The binder covered a surface of the transposase IS200-like protein, from the FCB group, that was formed by an exposed β-strand, the helices on either side of it and several adjoining loops. Much of this surface was nonpolar or aromatic, with charged side chains around its rim.

Target sequence: MPASFCHIAVHIIFSTKNRKTWLKKPLAEEMYAYLYGIIINLKGIPISIGGIEDHIHILCLAPKELSMVDFMVKLKANSSKWFREKTKLDFHWQDGYAAFSVSKSNIDDVKDYIEHQADHHHNITVEEEFNALLKKHWDPNKLREKQSV

Starting binder, a 68-residue minibinder: MTIEEAEEKVKELEEIVKRKGMDKRYIIVQIDKNNFLLKDLETGEIRIISRKETKEYEENSVTLGPGN

Co-folded model of the target and the binder:
């Protein structure tokens, strides 16, 4: 039996550097479209991409032949380079991502979550808890404070 | 990052997984380019795995890393 099931569904979250609000419409949709293309080129299968002005949510089937770690390196590097080249702005992603595996039974729920971000604003979500963790441990302002000694 | 810093992140992420009722078995936190802290939430085992080994644990996992 071939390992045709090596695709793992994943929910990926990462943010702009310093949570700067780069991803406003229509530029956000252009970034989402570009991320779709990168995922396909890496032999993954995009399902849903969204976010707000300072972070991205991706639901996809991850590439079979890349580790999640290698996939994320390529995804973030290629998209940030494209954004800088397109806009001539000093865009960077924040160091930090999380990837949550998604069971088949949960794919539709995660897809709905991504597509209806506004409906989830008033409840503490996994994303909000995770963003707080990212802020706590990968905030470049904290790194700068440590370096100022 | 140090192993101690990675252990701290694993603990915090484990708390989020449990508080949100997420059905995950593995927590994977990148220490450096080639070294990752793996916690198996079913057995309680913690060990260091290689970059290549992370592929084996991605199903049923939460992975945290810089993305560099």
């Amino acid at each position: 039996m071939p390992a045709s099931f090596c695709h793992i569904a994943v929910h990926i979250i990462f943010s702009t550097k310093n949570r700067k609000t780069w991803l406003k419409k229509p530029l956000a949709e252009e970034m989402y479209a570009y991320l779709y293309g990168i995922i396909i080129n890496l032999k993954g299968i995009p399902i849903s991409i969204g976010g707000i002005e300072d972070h991205i949510h991706i639901l996809c089937l991850a590439p079979k032949e890349l580790s999640m770690v290698d996939f994320m390196v390529k995804l973030k590097a290629n998209s940030s380079k494209w954004f800088r080249e397109k806009t001539k702005l000093d865009f960077h992603w924040q160091d930090g991502y999380a990837a949550f595996s998604v069971s088949k039974s949960n794919i539709d729920d995660v897809k709905d979550y991504i597509e209806h971000q506004a409906d989830h604003h008033h409840n503490i979500t996994v994303e909000e808890e995770f963003n707080a963790l990212l802020k706590k441990h990968w905030d470049p302002n904290k790194l700068r404070e440590k370096q100022s000694v | 990052m140090t192993i101690e810093e990675a252990e701290e992140k694993v603990k915090e992420l484990e708390e989020i997984v449990k508080r949100k009722g997420m059905d995950k078995r593995y927590i994977i936190v990148q220490i450096d380019k080639n070294n990752f802290l793996l916690k198996d939430l079913e057995t309680g085992e913690i060990r260091i795995i290689s970059r290549k080994e992370t592929k084996e644990y991605e199903e049923n996992s939460v992975t945290l890393g810089p993305g560099n």

In the starting design, the binder's fourth strand paired with the target strand running from Tyr97 to Ser101. Its first helix lay against the target helix bearing Glu129, Leu133, Lys136 and His137, while its second helix and the following loop met the target between Lys64 and Asp70. All structures and effects described here came from structure prediction, and no binding was measured. Each mutant was built on the best design so far and compared with it.

## Asn60 to Ser

Changing Asn60 to Ser, in the loop before the binder's fourth strand, caused a large decrease in predicted affinity. The asparagine's backbone had formed a hydrogen bond with target Ser101, but the mutant could not be placed on the target with confidence. Serine can offer the same backbone bond, so the contacts did not explain the loss.

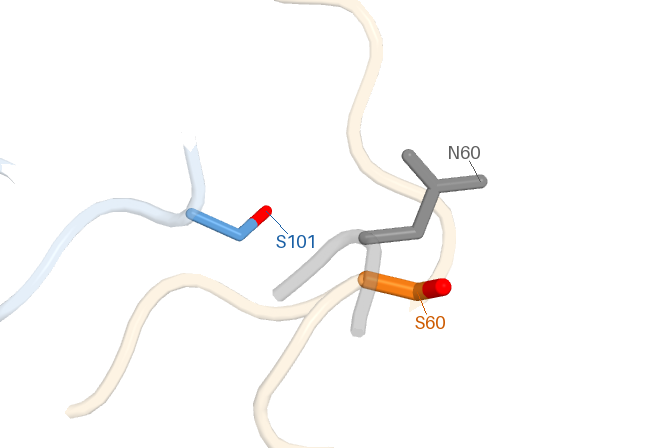
Asn60 to Ser near target Ser101, with the mutant overlaid on the earlier pose, the old side chain in gray, the new one in orange and the target in blue. Each close-up shows one of several predicted models, with close polar atoms joined by dashes; some don't hold up in repeat predictions, and the text doesn't count them.

## Gly65 to Leu

The substitution of Gly65 to Leu, in the fourth strand, was strongly disfavored by the calculation. Gly65 had been hydrogen-bonded, backbone to backbone, with target Tyr97, and no reliable complex emerged with leucine. Glycine has no side chain and allows unusually close approach, which suggested that leucine crowded the paired strands.

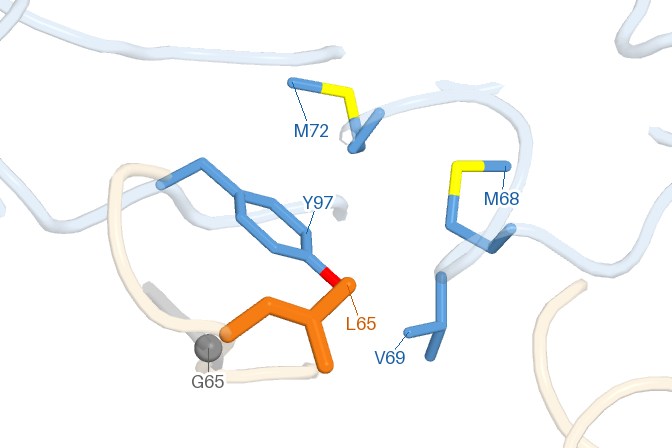
Gly65 to Leu overlaid on the earlier pose, with target Met68, Val69, Met72 and Tyr97.

## Lys9 to Ala and Asn60 to Tyr

With Lys9 to Ala in the first helix and Asn60 to Tyr in the loop, predicted affinity increased. Lys9 had rested against target His137 and Trp138, whereas alanine reached only His137. Tyr60 merely grazed target Ser101, without the earlier backbone bond, which was evidently dispensable here.

The first helix also rearranged its contacts. Binder Glu8 gained a salt bridge to target Lys136 and, with binder Met1, touched target His137, while binder Glu12, Ile16 and Lys20 lost some packing. Neither substitution could be credited alone, and both were kept in the new best design so far.

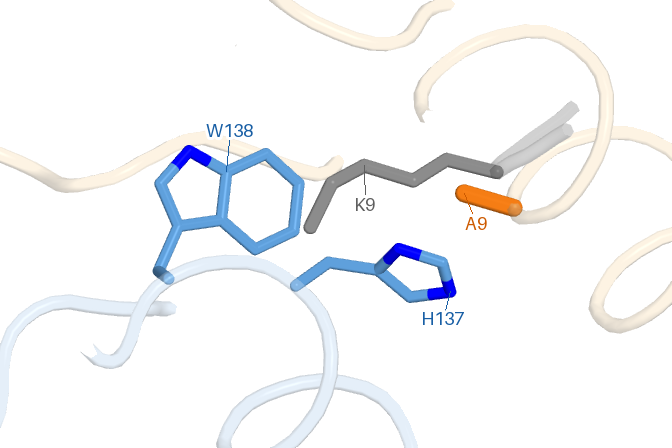
Lys9 to Ala beside target His137 and Trp138.

## Thr63 to Trp and Gly65 to Leu

A mutant combining Thr63 to Trp with Gly65 to Leu, both in the fourth strand, was expected to be a much weaker binder. Thr63 had leaned on target Tyr97 and paired with the backbone of target Ala99, while Gly65 had paired with Tyr97. The mutant's placement was uncertain. Since Leu65 alone had been very damaging, little could be learned about the tryptophan.

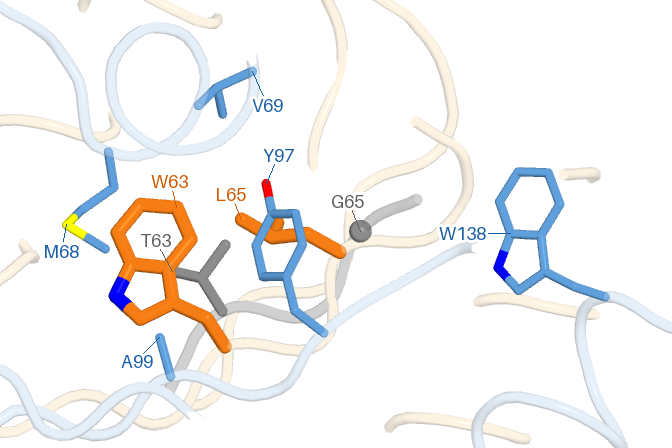
Thr63 to Trp and Gly65 to Leu, with target Met68, Val69, Tyr97, Ala99 and Trp138.

## Lys24 to Met

The calculation favored Lys24 to Met, in the loop after the first helix. The lysine's hydrogen bond to the backbone of target Ser101 gave way to light contact with Ser101 and target Phe100. Elsewhere, the backbone of binder Glu58 gained a bond to Ser101, and binder Leu64 reached target Leu134. An uncharged side chain may have suited the neighborhood of the phenyl ring, or let nearby segments settle more closely. Met24 joined the best design so far.

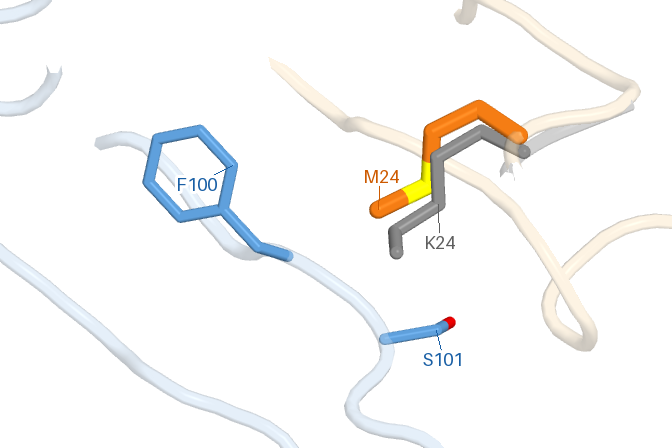
Lys24 to Met beside target Phe100 and Ser101.

## Glu12 to Ile and Glu59 to His

Predicted affinity was essentially unchanged by Glu12 to Ile, in the first helix, together with Glu59 to His, in the loop after the second. Isoleucine still lay against target Leu133 and Lys136 but could not reproduce the glutamate's salt bridge to Lys136 or hydrogen bond to target His137. His59 met target Ala3 and Ile8, where glutamate had only brushed Ile8 and Ser101, and binder Met24 settled against target Phe100. Either the lost polar bonds mattered little or the new packing offset them. The pair was not retained.

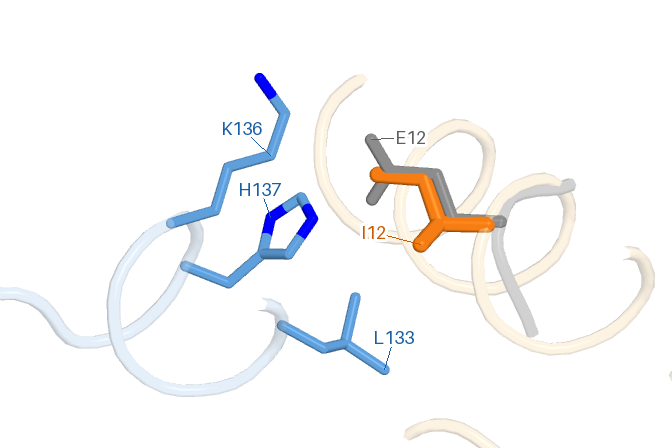
Glu12 to Ile with target Leu133, Lys136 and His137.

## Ser61 to Val and Gly65 to Phe

Introducing Ser61 to Val and Gly65 to Phe into the fourth strand sharply decreased predicted affinity. These residues had secured opposite ends of the strand pairing, Ser61 at target Ser101 and Gly65 at target Tyr97, and the mutant yielded no dependable arrangement. Crowding by Phe65 would fit the leucine result, although valine may also have contributed.

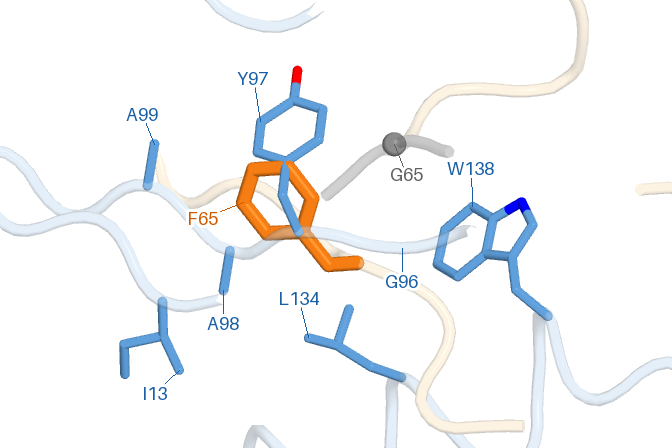
Gly65 to Phe overlaid on the earlier pose, among target residues including Tyr97, Ala98, Leu134 and Trp138.

## Glu59 to Lys

The loop substitution Glu59 to Lys gave what was expected to be a far weaker binder. Glutamate had only skimmed target Ile8 and Ser101, and lysine held no consistent contact. The binder moved on the target, and the backbone bond from binder Glu58 to Ser101 disappeared. Because histidine had been tolerated in a double mutant, the added positive charge seemed a likelier cause than loss of the acid, perhaps through repulsion from target Lys104.

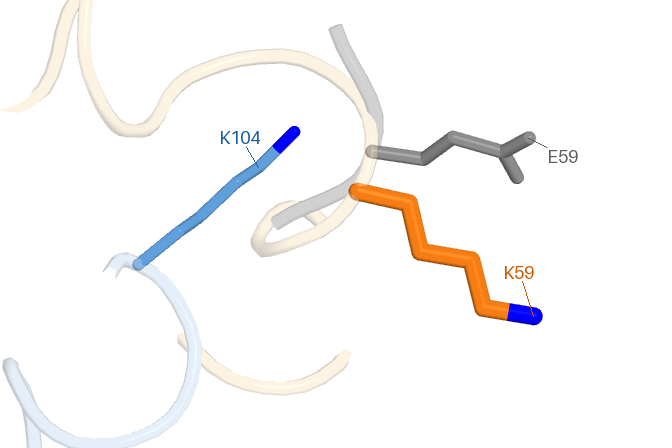
Glu59 to Lys near target Lys104, with the earlier binder overlaid on the new pose.

## Ala9 to Ser and Glu12 to Arg

Two substitutions in the first helix, Ala9 to Ser and Glu12 to Arg, together increased predicted affinity. Serine kept alanine's contact with target His137 and added a hydrogen bond to it. Arginine stayed against target Leu133 but gave up the glutamate's interactions with target Lys136 and His137. Binder Glu8 also lost its salt bridge to Lys136, and binder Leu64 left target Leu134.

The small hydroxyl side chain may have taken over as the partner of His137, although the two effects were not separated. Salt bridges to Lys136 appeared unnecessary. This mutant became the best design so far.

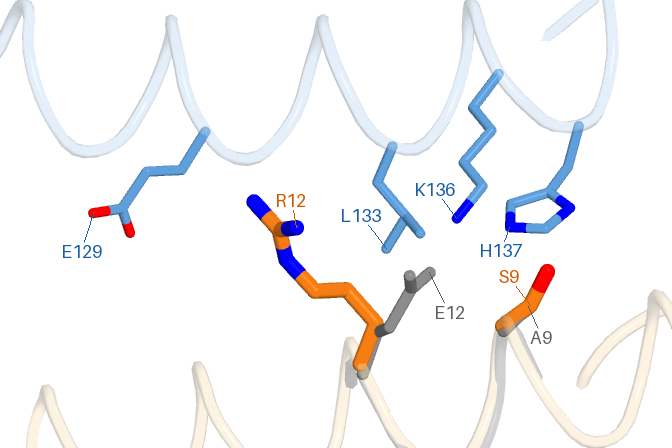
Ala9 to Ser and Glu12 to Arg, facing target Glu129, Leu133, Lys136 and His137.

## Gln30 to Val and Glu58 to Met

The calculation strongly disfavored Gln30 to Val, in the first strand, combined with Glu58 to Met, in the loop after the second helix. Gln30 had been at the margin of target Val69 and Trp138. Glu58 had nestled against target Ser67 and Met68 and hydrogen-bonded to the Met68 backbone, something methionine's side chain does poorly. Losing this anchor plausibly explained why no trustworthy complex was obtained, but Val30 could not be excluded.

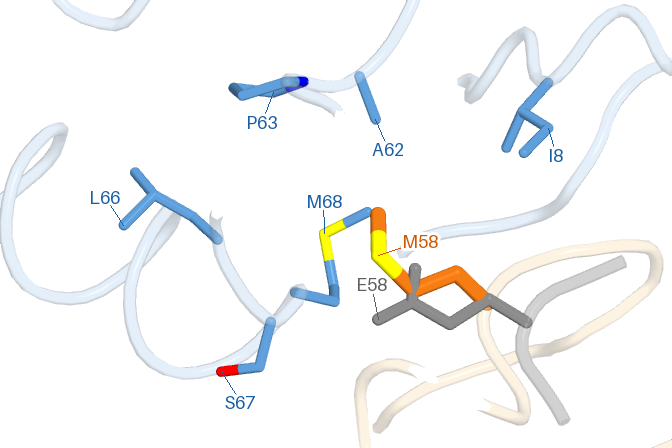
Glu58 to Met among target residues including Ile8, Leu66, Ser67 and Met68.

## Glu5 to Ile and Glu58 to Phe

Predicted affinity also fell steeply for Glu5 to Ile, in the first helix, with the loop substitution Glu58 to Phe. Glu5 had made only glancing contact with target His137, whereas phenylalanine removed the carboxylate that bonded to the backbone of target Met68. Again the binder's position was unresolved. Different nonpolar replacements had now accompanied similar losses, strengthening the case for Glu58 without isolating it.

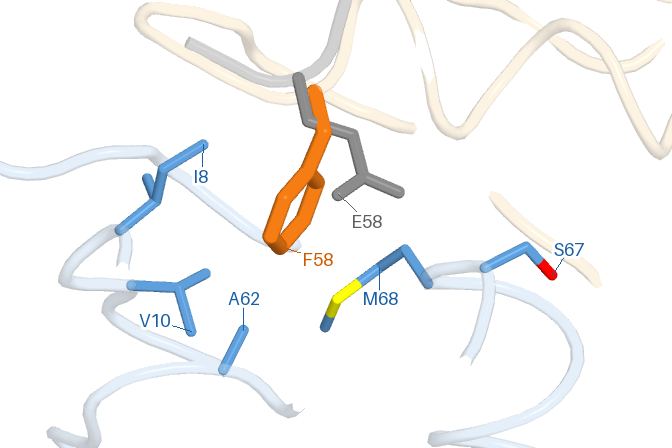
Glu58 to Phe with target Ile8, Val10, Ala62, Ser67 and Met68.

## Glu59 to Asp and Asn68 to Thr

A mutant carrying Glu59 to Asp in the loop and Asn68 to Thr at the C-terminus was expected to bind about as well as the best design so far. Aspartate preserved the negative charge and the faint contact with target Ile8 and Ser101. Threonine lost the asparagine's hydrogen bond to target Asp95 and lay loosely beside Asp95 and target Val73, suggesting that this terminal bond contributed little. Neither substitution was adopted.

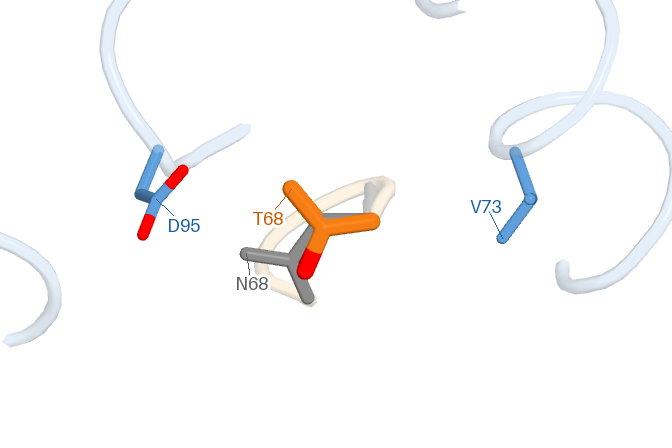
Asn68 to Thr near target Val73 and Asp95.

## Arg19 to His and Val29 to Glu

Pairing Arg19 to His, in the first helix, with Val29 to Glu, in the first strand, greatly decreased predicted affinity. Arg19 had formed a salt bridge with target Glu129, and Val29 had been just within reach of target Trp138. Neither replacement engaged the target consistently. The binder was displaced, losing contacts from its Glu58 to target Ser101 and from its Pro66 to Trp138. The shorter, mostly neutral histidine could not be expected to sustain the salt bridge, and a charge in place of valine may have disturbed the binder's own fold.

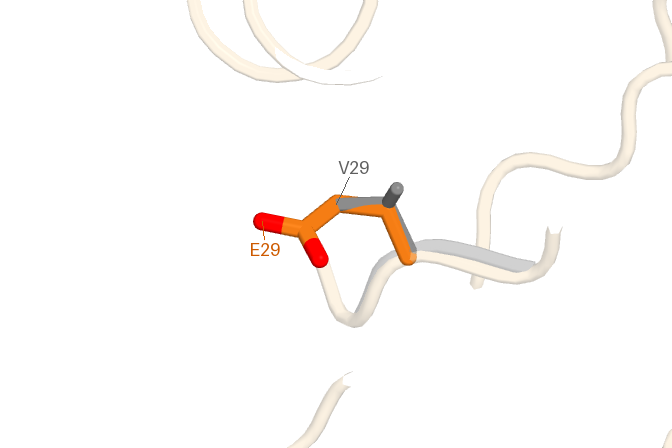
Val29 to Glu, with the earlier binder overlaid on the new pose and no target residue close enough to be drawn.

## Lys55 to Ala and Gly65 to Val

Lys55 to Ala, in the second helix, and Gly65 to Val, in the fourth strand, were heavily disfavored as a pair. Lysine had hydrogen-bonded to the backbone of target Lys64 and Leu66 and lain along target Leu66 and Ser67; alanine kept only a trace of the Ser67 contact. Val65 preserved the backbone pairing with target Tyr97 and added packing there, but binder Thr63 lost its own packing against Tyr97. Binder Ser9 loosened from target His137, and binder Tyr60 replaced Glu58 in bonding to target Ser101. Either the lost lysine bonds or crowding by valine could have been responsible.

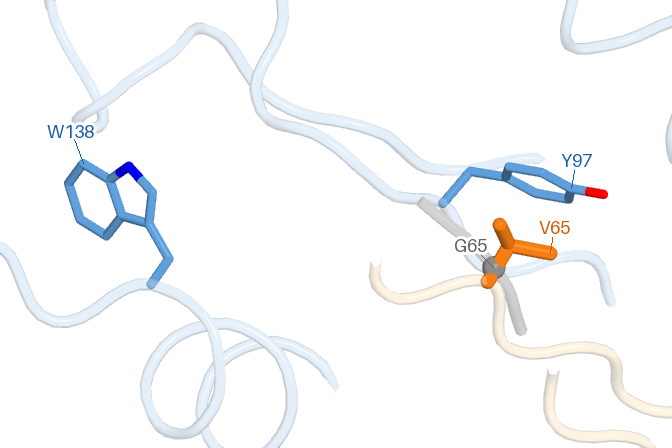
Gly65 to Val with target Tyr97 and Trp138.

## Ser9 to Lys and Thr63 to Met

With Ser9 to Lys in the first helix and Thr63 to Met in the fourth strand, the design was expected to be a weaker binder. Lysine touched target His137 but lacked serine's hydrogen bond. Methionine kept threonine's interactions with target Tyr97 and Ala99 and extended to target Met68 and Val69. However, binder Lys55 lost its bond to target Leu66, and binder Glu58 lost target Ser67 and ceded Ser101 to binder Tyr60. The longer methionine may have nudged these anchors aside, though its effect could not be distinguished from that of Lys9.

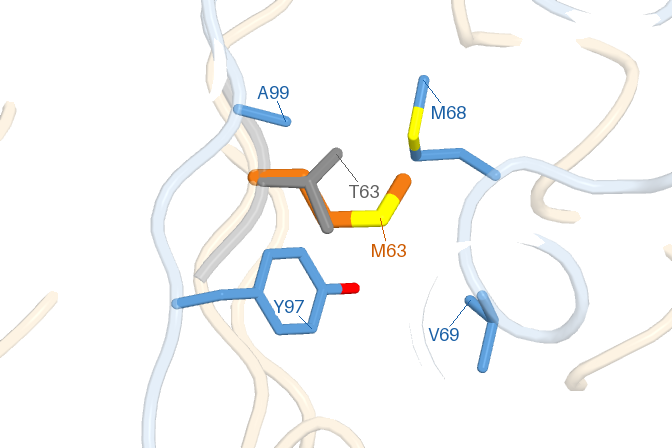
Thr63 to Met with target Met68, Val69, Tyr97 and Ala99.

## Arg12 to Lys and Leu64 to Phe

The calculation was indifferent to Arg12 to Lys, in the first helix, combined with Leu64 to Phe, in the fourth strand. Lysine, like arginine, rested on target Leu133, and binder Glu8 regained its salt bridge to target Lys136. Whereas leucine had contacted target Ala98, phenylalanine also reached target Phe130, Leu133, Leu134 and Trp138. This nonpolar pocket accommodated the ring, but the wider contact brought no net predicted gain, and the pair was set aside.

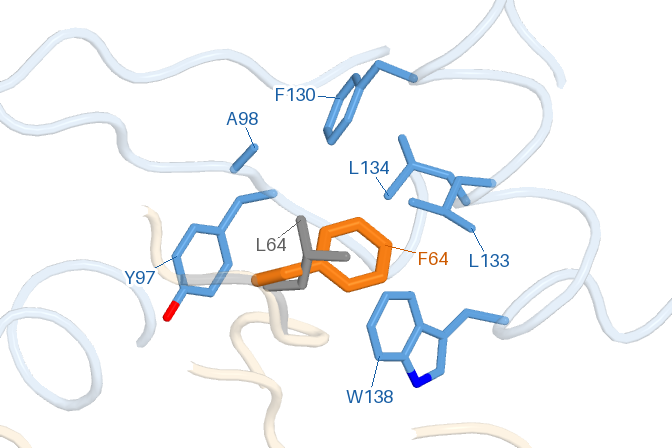
Leu64 to Phe among target Tyr97, Ala98, Phe130, Leu133, Leu134 and Trp138.

## The resulting design

The best design overall carried Lys9 to Ser, Glu12 to Arg, Lys24 to Met and Asn60 to Tyr. It was expected to be a much stronger binder than the starting design, and its interface was predicted with confidence.

Final binder: MTIEEAEESVKRLEEIVKRKGMDMRYIIVQIDKNNFLLKDLETGEIRIISRKETKEYEEYSVTLGPGN

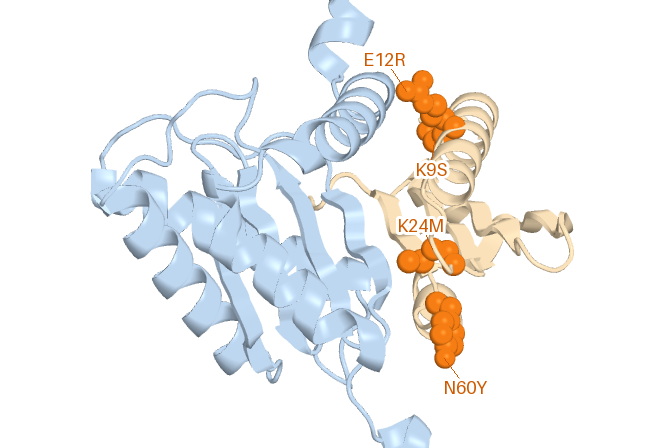
The final complex, with the target in pale blue, the binder in pale orange and the side chains that differed from the start as orange spheres.

The predictions favored a binder whose residues 61 to 65 paired with the target strand, with glycine at position 65 opposite target Tyr97. Binder Val62 and Leu64 supplied nonpolar contact with target Phe100 and Ala98, and position 64 also tolerated an aromatic ring. Around this strand, the favored designs kept polar anchors: Glu58 for the backbone of target Met68, Lys55 for that of target Lys64 and Leu66, and Arg19 for target Glu129. Support for these anchors came only from double mutants.

The calculation also favored methionine at binder position 24, beside target Phe100, and, in paired substitutions, tyrosine at 60 and a small hydrogen-bonding residue at 9, facing target His137. Position 12 accepted varied side chains able to lie against target Leu133. The clearest features to avoid were added bulk at 65, lysine at 59 and serine at 60, with nonpolar residues at 58 probably also unsuitable.